# Side-chain replacements in a minibinder against a lysozyme inhibitor domain protein

The target was a C-type lysozyme inhibitor domain-containing protein from Sphingomicrobium, possibly a single domain of the full protein.

Target sequence: MKRNAFFLLPLLALATPAYATQGIACSATDDSGVVISLGSGTIPAPTWWANERVGEDWLRLDVGMRWIDDEVIRVMFVADDGVSRAGLLTAKSTGDWSYEGKLERDGIVIPMRCEPN

The site lay across several β-strands and their adjoining loops, and was approached by a 93-residue minibinder.

Starting binder sequence: NKILEFNYPGEEVDPEELAEALIEAIENLSEPDYPDSDKEYSDATKNAIKLLKSFFEEFNIDPSGIKKVKIFVYKDEDGKNRLSFRIEFDDDQ

Structure prediction before any mutation:
Amino acid sequence: MKRNAFFLLPLLALATPAYATQGIACSATDDSGVVISLGSGTIPAPTWWANERVGEDWLRLDVGMRWIDDEVIRVMFVADDGVSRAGLLTAKSTGDWSYEGKLERDGIVIPMRCEPN
Amino acid sequence: NKILEFNYPGEEVDPEELAEALIEAIENLSEPDYPDSDKEYSDATKNAIKLLKSFFEEFNIDPSGIKKVKIFVYKDEDGKNRLSFRIEFDDDQ
């Protein structure tokens, strides 16, 4: 993509890797207000992360294991120790690049919808 | 293109020990009566194995479909060691 030289190269911050990284936005379909953002990257190595919206903040969720493909989302969250299971996000493709499923944590089941962003 | 990805903080565990243990656990997942390992793994490594097994059980993942396991060791932005595993499956998982 080329622009006039007037745009200056710093405006290419539009393509900052953090904002251009492939991501999935998940939100509750009930009135709980749960919103989770899933991201992944390949540099320096394959990595993935998650954040949850709490009030006006985004708080990190530690991802222990994930399986995301064109049919399913399966993400196991872990506690701060990196190994204790803290939650499970599962969803199935509904077509049209969206997924529907649930987040299970703390004995609570929250219906969720996810889509690429 | 079926991939299970596992990211584990490595500060409390030897990355080579964890990689060996996880590979062994994967090889033994389908055995009806698998033998105990003779190796003494750290508690952190044992917990990581339990987490992996619980994921396979939860989703009934067939370990015979595993084609390749890739292991990456790196330092994150905070300077902490991380171990990243990538388990690639046959197309029909």

In the starting model, the binder's first strand formed backbone hydrogen bonds with target G64 and R66. Its second helix covered a largely nonpolar target surface that included M65, W67, M76 and V83, while its second and third strands met the region around target P46.

All structures and outcomes were computed rather than measured, with gains and losses in binding reflecting how a structure prediction model rated each variant's interface. Each step began from the best design so far, and its replacements were carried forward only after a predicted gain.

## The first strand and its surroundings

The first step combined E5M, Y8D and L51F and gave a predicted loss. Methionine at position 5 still lay against target W48 but could not keep the salt bridge to target R66, and aspartate at position 8 gave up the tyrosine's contact with target V83. F51 retained the leucine's partners and added target G64, so the lost contacts pointed more towards the other two replacements.

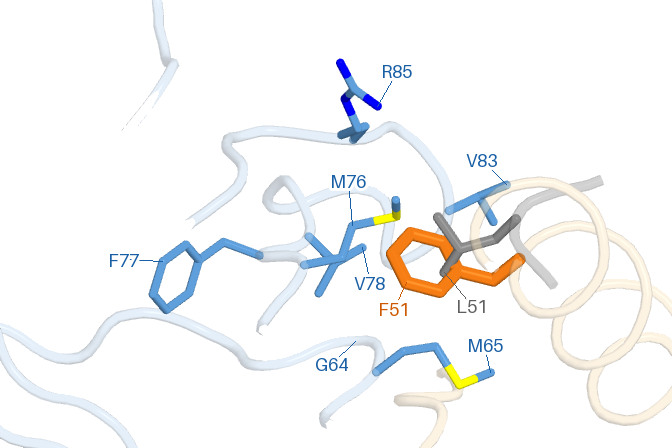
L51F is shown near target M65, M76, V78 and V83, with the old side chain in gray, the new one in orange and target residues in blue. Dashes in these pictures mark polar contacts in a single prediction; some don't hold up in repeat predictions, and the text doesn't count them.

L4R with F72N also led to a predicted loss. The arginine formed a salt bridge with target D69 but left target M65, and the asparagine lost the ring's contacts with target A45 and P46. The backbone hydrogen bond between binder E5 and target R66 disappeared too. The new charge pair apparently did not compensate for poorer packing and strand pairing.

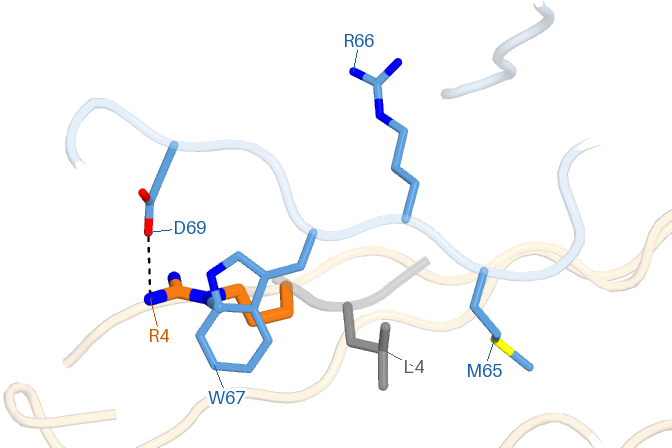
L4R is shown beside target M65, R66, W67 and D69.

A large predicted loss followed N7L, Y8H and I61D. The original residues had touched target W48, V83 and W67, respectively, but the variant could not be placed reliably on the target. A carboxylate beside the W67 ring was one plausible cost, although there were no dependable new contacts to examine.

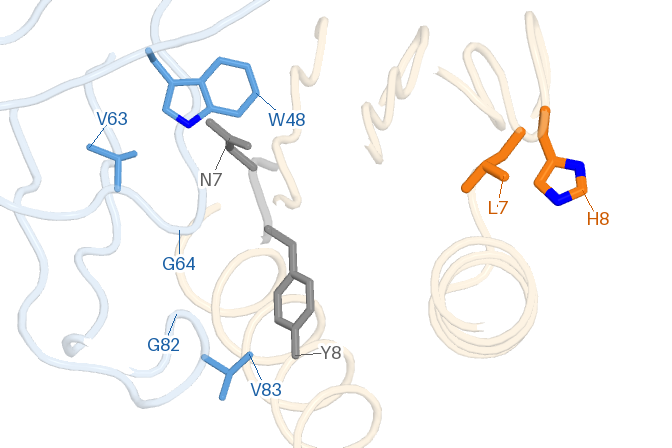
N7L and Y8H are overlaid on the earlier design's pose, near target W48, G64, G82 and V83.

The next step, A48G with F89D, produced a predicted loss. Binder F89 had rested against target W67 and A48 had grazed target V83, whereas neither new residue held a steady contact. Binder L51 also withdrew from target M76 and V78. Removing an aromatic ring while putting flexible glycine into a helix may have loosened the interface.

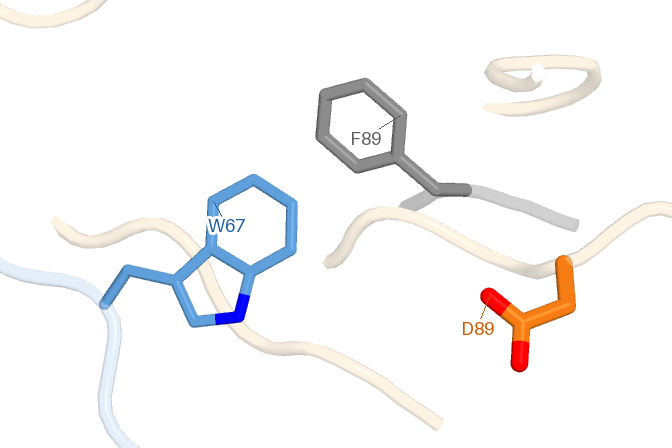
F89D is shown with target W67.

## The second helix and the neighbouring strands

Together, L29I, N47E and L51Q yielded a predicted gain and were carried forward. Position 29 made no steady target contact before or after, and E47 met target V83 as the asparagine had. Q51 kept only target M76 from the leucine's broad nonpolar footprint, and packing elsewhere along the helix thinned. The contacts did not explain this gain.

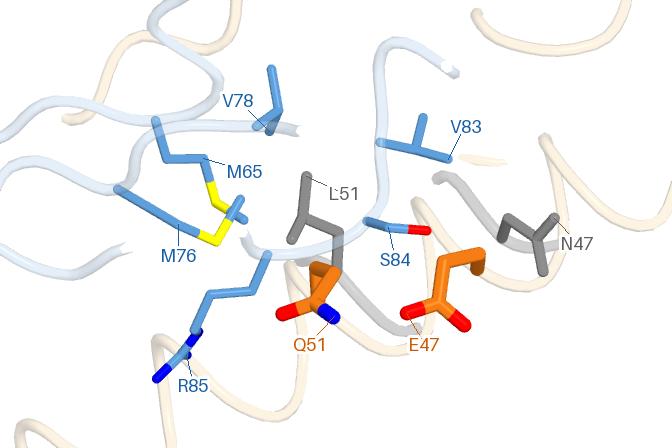
L51Q and N47E are shown near target M65, M76, V78, V83 and R85.

Against this new best design so far, A48V and F89I brought a large predicted loss. The valine lost the alanine's contact with target V83. I89 still reached target W67, but binder Q93 no longer did, and new polar contacts elsewhere seemed insufficient to compensate. Valine's poor fit to helices or the missing aromatic face at position 89 could have contributed.

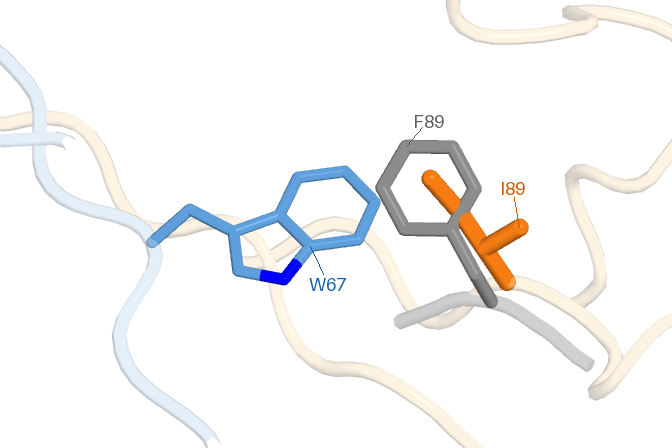
F89I is shown beside target W67.

E5F, G10Q and S84H left predicted binding essentially unchanged and were not retained. F5 spread over target P46, W48 and R66, keeping its backbone bond but losing the glutamate's hydrogen bond to W48. Binder H84 exchanged a hydrogen bond to the target P46 backbone for packing on W48, while position 10 stayed unengaged. Added packing may have roughly balanced the lost hydrogen bonds.

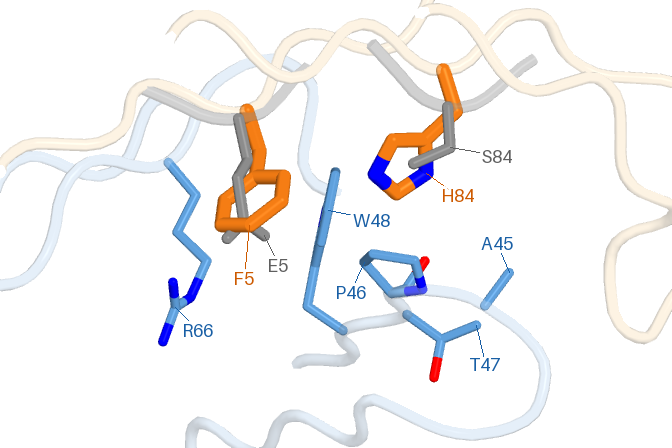
E5F and S84H are shown with target P46, W48 and R66.

Pairing L4K with L52T caused a large predicted loss. L4 had lain against target W67 and L52 had lightly brushed target M65; after their replacement, no reliable binding arrangement emerged. As with L4R, a charged side chain may have suited this nonpolar surface poorly, though threonine could also have disturbed the helix.

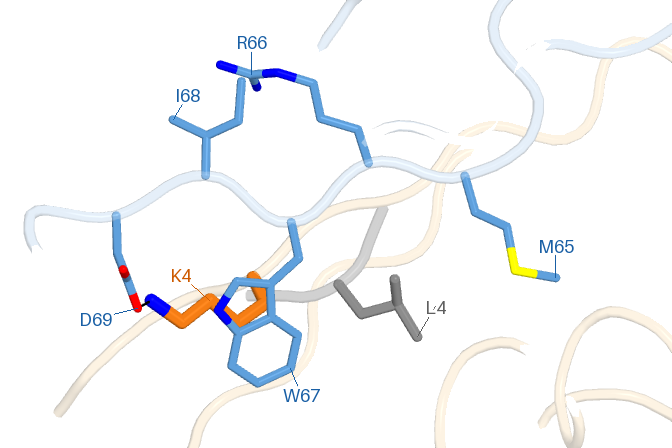
L4K is shown alongside target M65, W67 and D69.

For F6H, G10K and E58D, the predicted loss was again large, and the binder's placement was uncertain. F6 had covered target M65, E58 had paired with target R85, and G10 had lacked a steady partner. Histidine is more polar than phenylalanine and aspartate has less reach than glutamate, so either contact might have suffered.

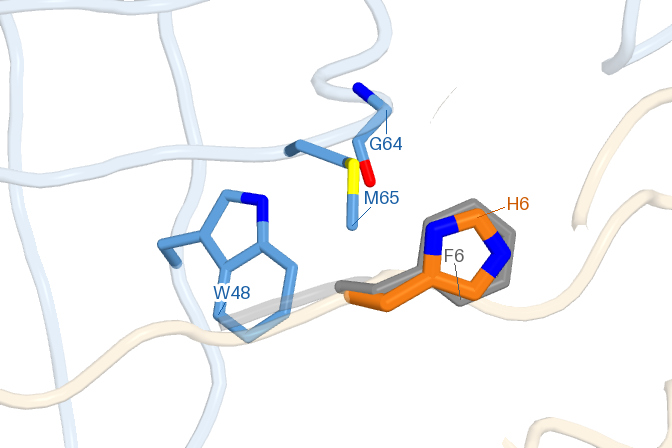
F6H is shown near target W48, G64 and M65.

The step that introduced L4Y and F55W ended in a large predicted loss. Binder F55 had sat among target M65, W67 and R74, with binder L4 also against W67. The variant gave no trustworthy complex, perhaps because two enlarged side chains crowded the same patch.

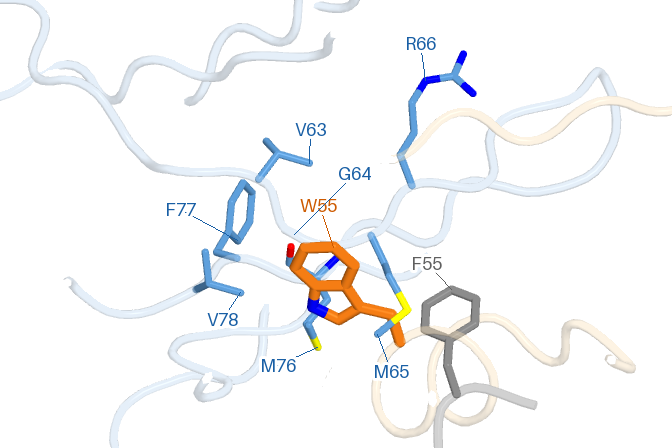
F55W is superimposed on the earlier design's pose, near target G64, M65, M76 and V78.

## The loop after the first strand and the central patch

Y8H, E58I and R86V resulted in a predicted loss. The histidine lost contact with target V83, and the isoleucine removed the salt bridge to target R85 while only skimming the surface. Closer packing of V86 on target P46 apparently did not offset these changes.

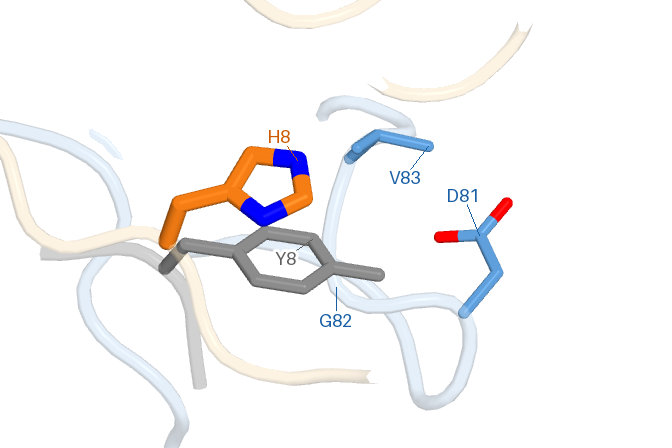
Y8H is shown beside target D81, G82 and V83.

Y8F and K39E produced a predicted gain, and both entered the best design so far. Without the tyrosine hydroxyl, F8 kept target V83 and also reached target M65, consistent with a wholly nonpolar ring settling more readily between them. Position 39 had no steady target contact in either form, making Y8F the likelier contributor, although it was not tested alone.

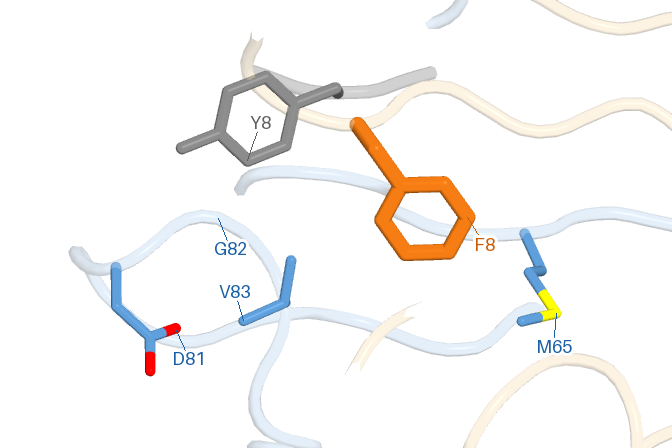
Y8F is shown with target M65, D81, G82 and V83.

Combining E5L, F55V and E58Q incurred a large predicted loss. The salt bridges to target R66 and R85 both vanished, and the small valine held target M65 without reaching target W67 or R74. Binder F8 also slipped away from M65. Charge pairing and central packing thus deteriorated together, and their effects could not be separated.

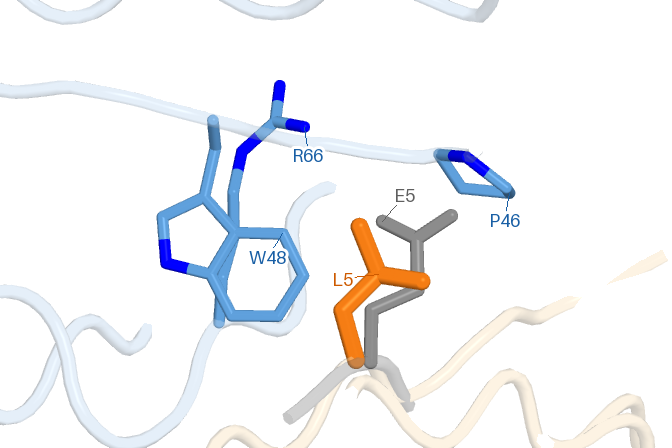
E5L is shown near target P46, W48 and R66.

A predicted gain came from F6V with Y41W, and both were kept. V6 still touched target M65, while position 41 had no steady contact before or after. The main change was at binder F8, which now extended to target G64, M76 and V78. A smaller nonpolar neighbour may have made room for that ring, though an indirect effect of W41 remained possible.

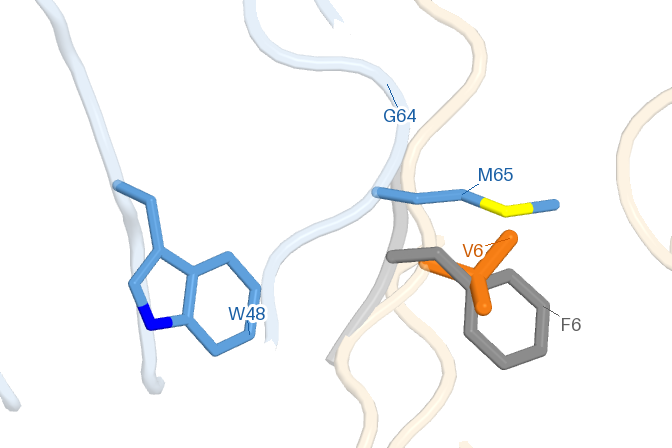
F6V is shown beside target W48, G64 and M65.

## The end of the second helix and the interface rim

With I3L, F59M and F72L, the design showed a large predicted loss. Position 3 remained marginal to the interface. M59 kept target R74 and met target W67 but abandoned target L88 and T90, while L72 lost target P46. New salt bridges appeared elsewhere, yet seemingly could not replace the surface covered by the two rings.

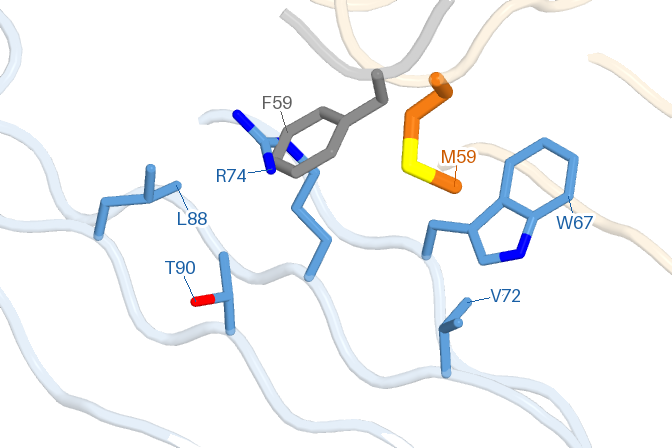
F59M is shown among target W67, R74, L88 and T90.

A25L and I61L made no appreciable predicted difference and were set aside. Position 25 did not engage the target, and L61 met target W67 as isoleucine had. Binder L52 and F55 lost some packing, but the exchange between similar aliphatic side chains appeared tolerable.

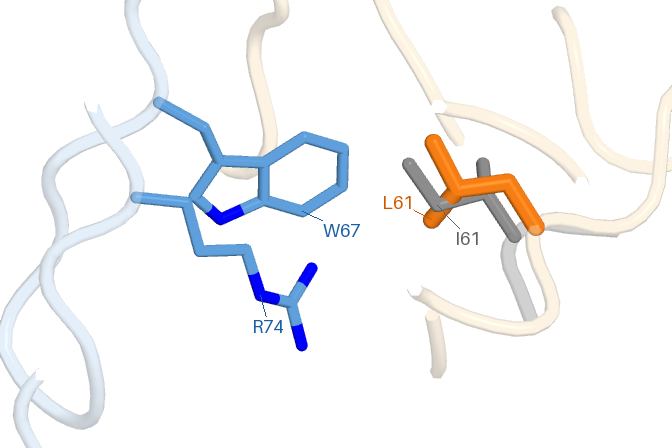
I61L is shown with target W67 and R74.

The replacements F8N, I61R and Y74L gave a large predicted loss. F8 had spanned the target patch around M65 and M76, I61 had contacted target W67, and Y74 had covered target A45 and T47. The variant could not be positioned with confidence. Polar residues at two nonpolar contacts offered a likely explanation, in line with earlier steps at positions 8 and 61.

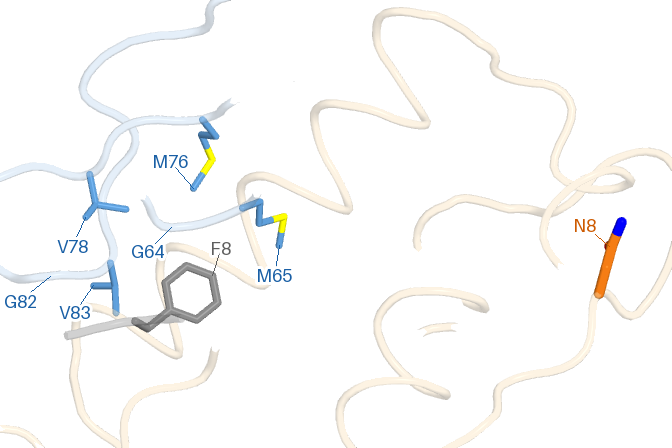
F8N is shown near target M65, M76, V78 and V83.

V69I, S84K and D90S delivered a predicted gain and were retained. Binder K84 kept the serine's packing on target W48 and added a hydrogen bond to the target P46 backbone, a combination suited to lysine's long chain and terminal amine. Binder positions 69 and 90 made no steady target contacts. Elsewhere, binder Q51 gained a hydrogen bond to target R85 and several packing contacts shifted, so the lysine could not take sole credit.

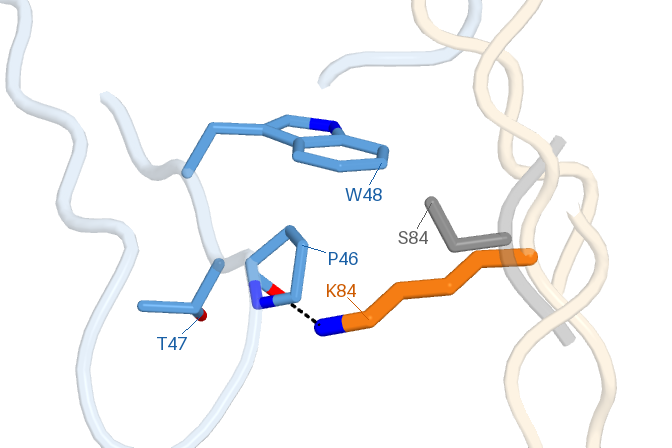
Binder S84K is shown beside target P46, T47 and W48.

## The interface as a whole

The best design overall carried F6V, Y8F, L29I, K39E, Y41W, N47E, L51Q, V69I, S84K and D90S. It showed a large predicted gain over the start, with a confidently modelled interface.

Final binder sequence: NKILEVNFPGEEVDPEELAEALIEAIENISEPDYPDSDEEWSDATKEAIKQLKSFFEEFNIDPSGIKKIKIFVYKDEDGKNRLKFRIEFSDDQ

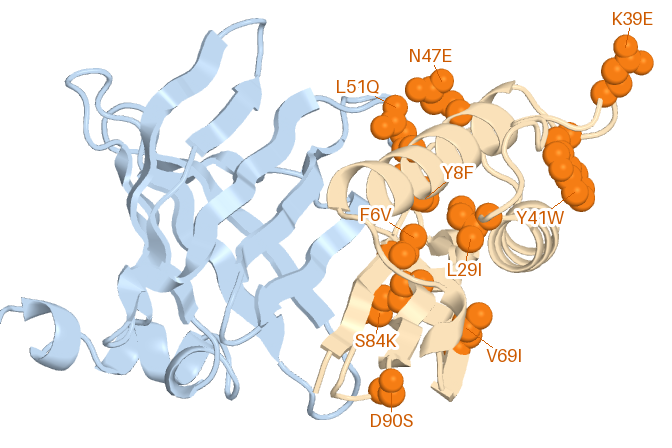
The final complex is shown with the target in pale blue, the binder in pale orange and side chains that differ from the start as orange spheres.

Because every step combined replacements, preferences at single positions remained inferences. The predictions favored a binder strand paired with target G64 and R66, beside nonpolar side chains covering target M65, W67, M76, V78 and V83. That cover came from phenylalanine at binder positions 8, 55 and 89, leucine at 4 and 52, and isoleucine or leucine at 61, with a compact valine at 6 next to F8. Binder F59 and F72 extended the aromatic packing to target L88 and P46, respectively.

Around this centre, the predictions favored glutamate at binder position 58 for target R85, glutamine at 51 near the same arginine, and lysine at 84 for target P46 and W48. Binder K2 paired with target D69 and E71, and binder E5 with target R66, although phenylalanine at 5 was tolerated in one combination. The changes to avoid, judging by the predicted losses they accompanied, were charged or more polar residues at binder positions 4, 6, 8 and 61, resizing F55, replacing E58, and removing the rings at 59, 72 or 89.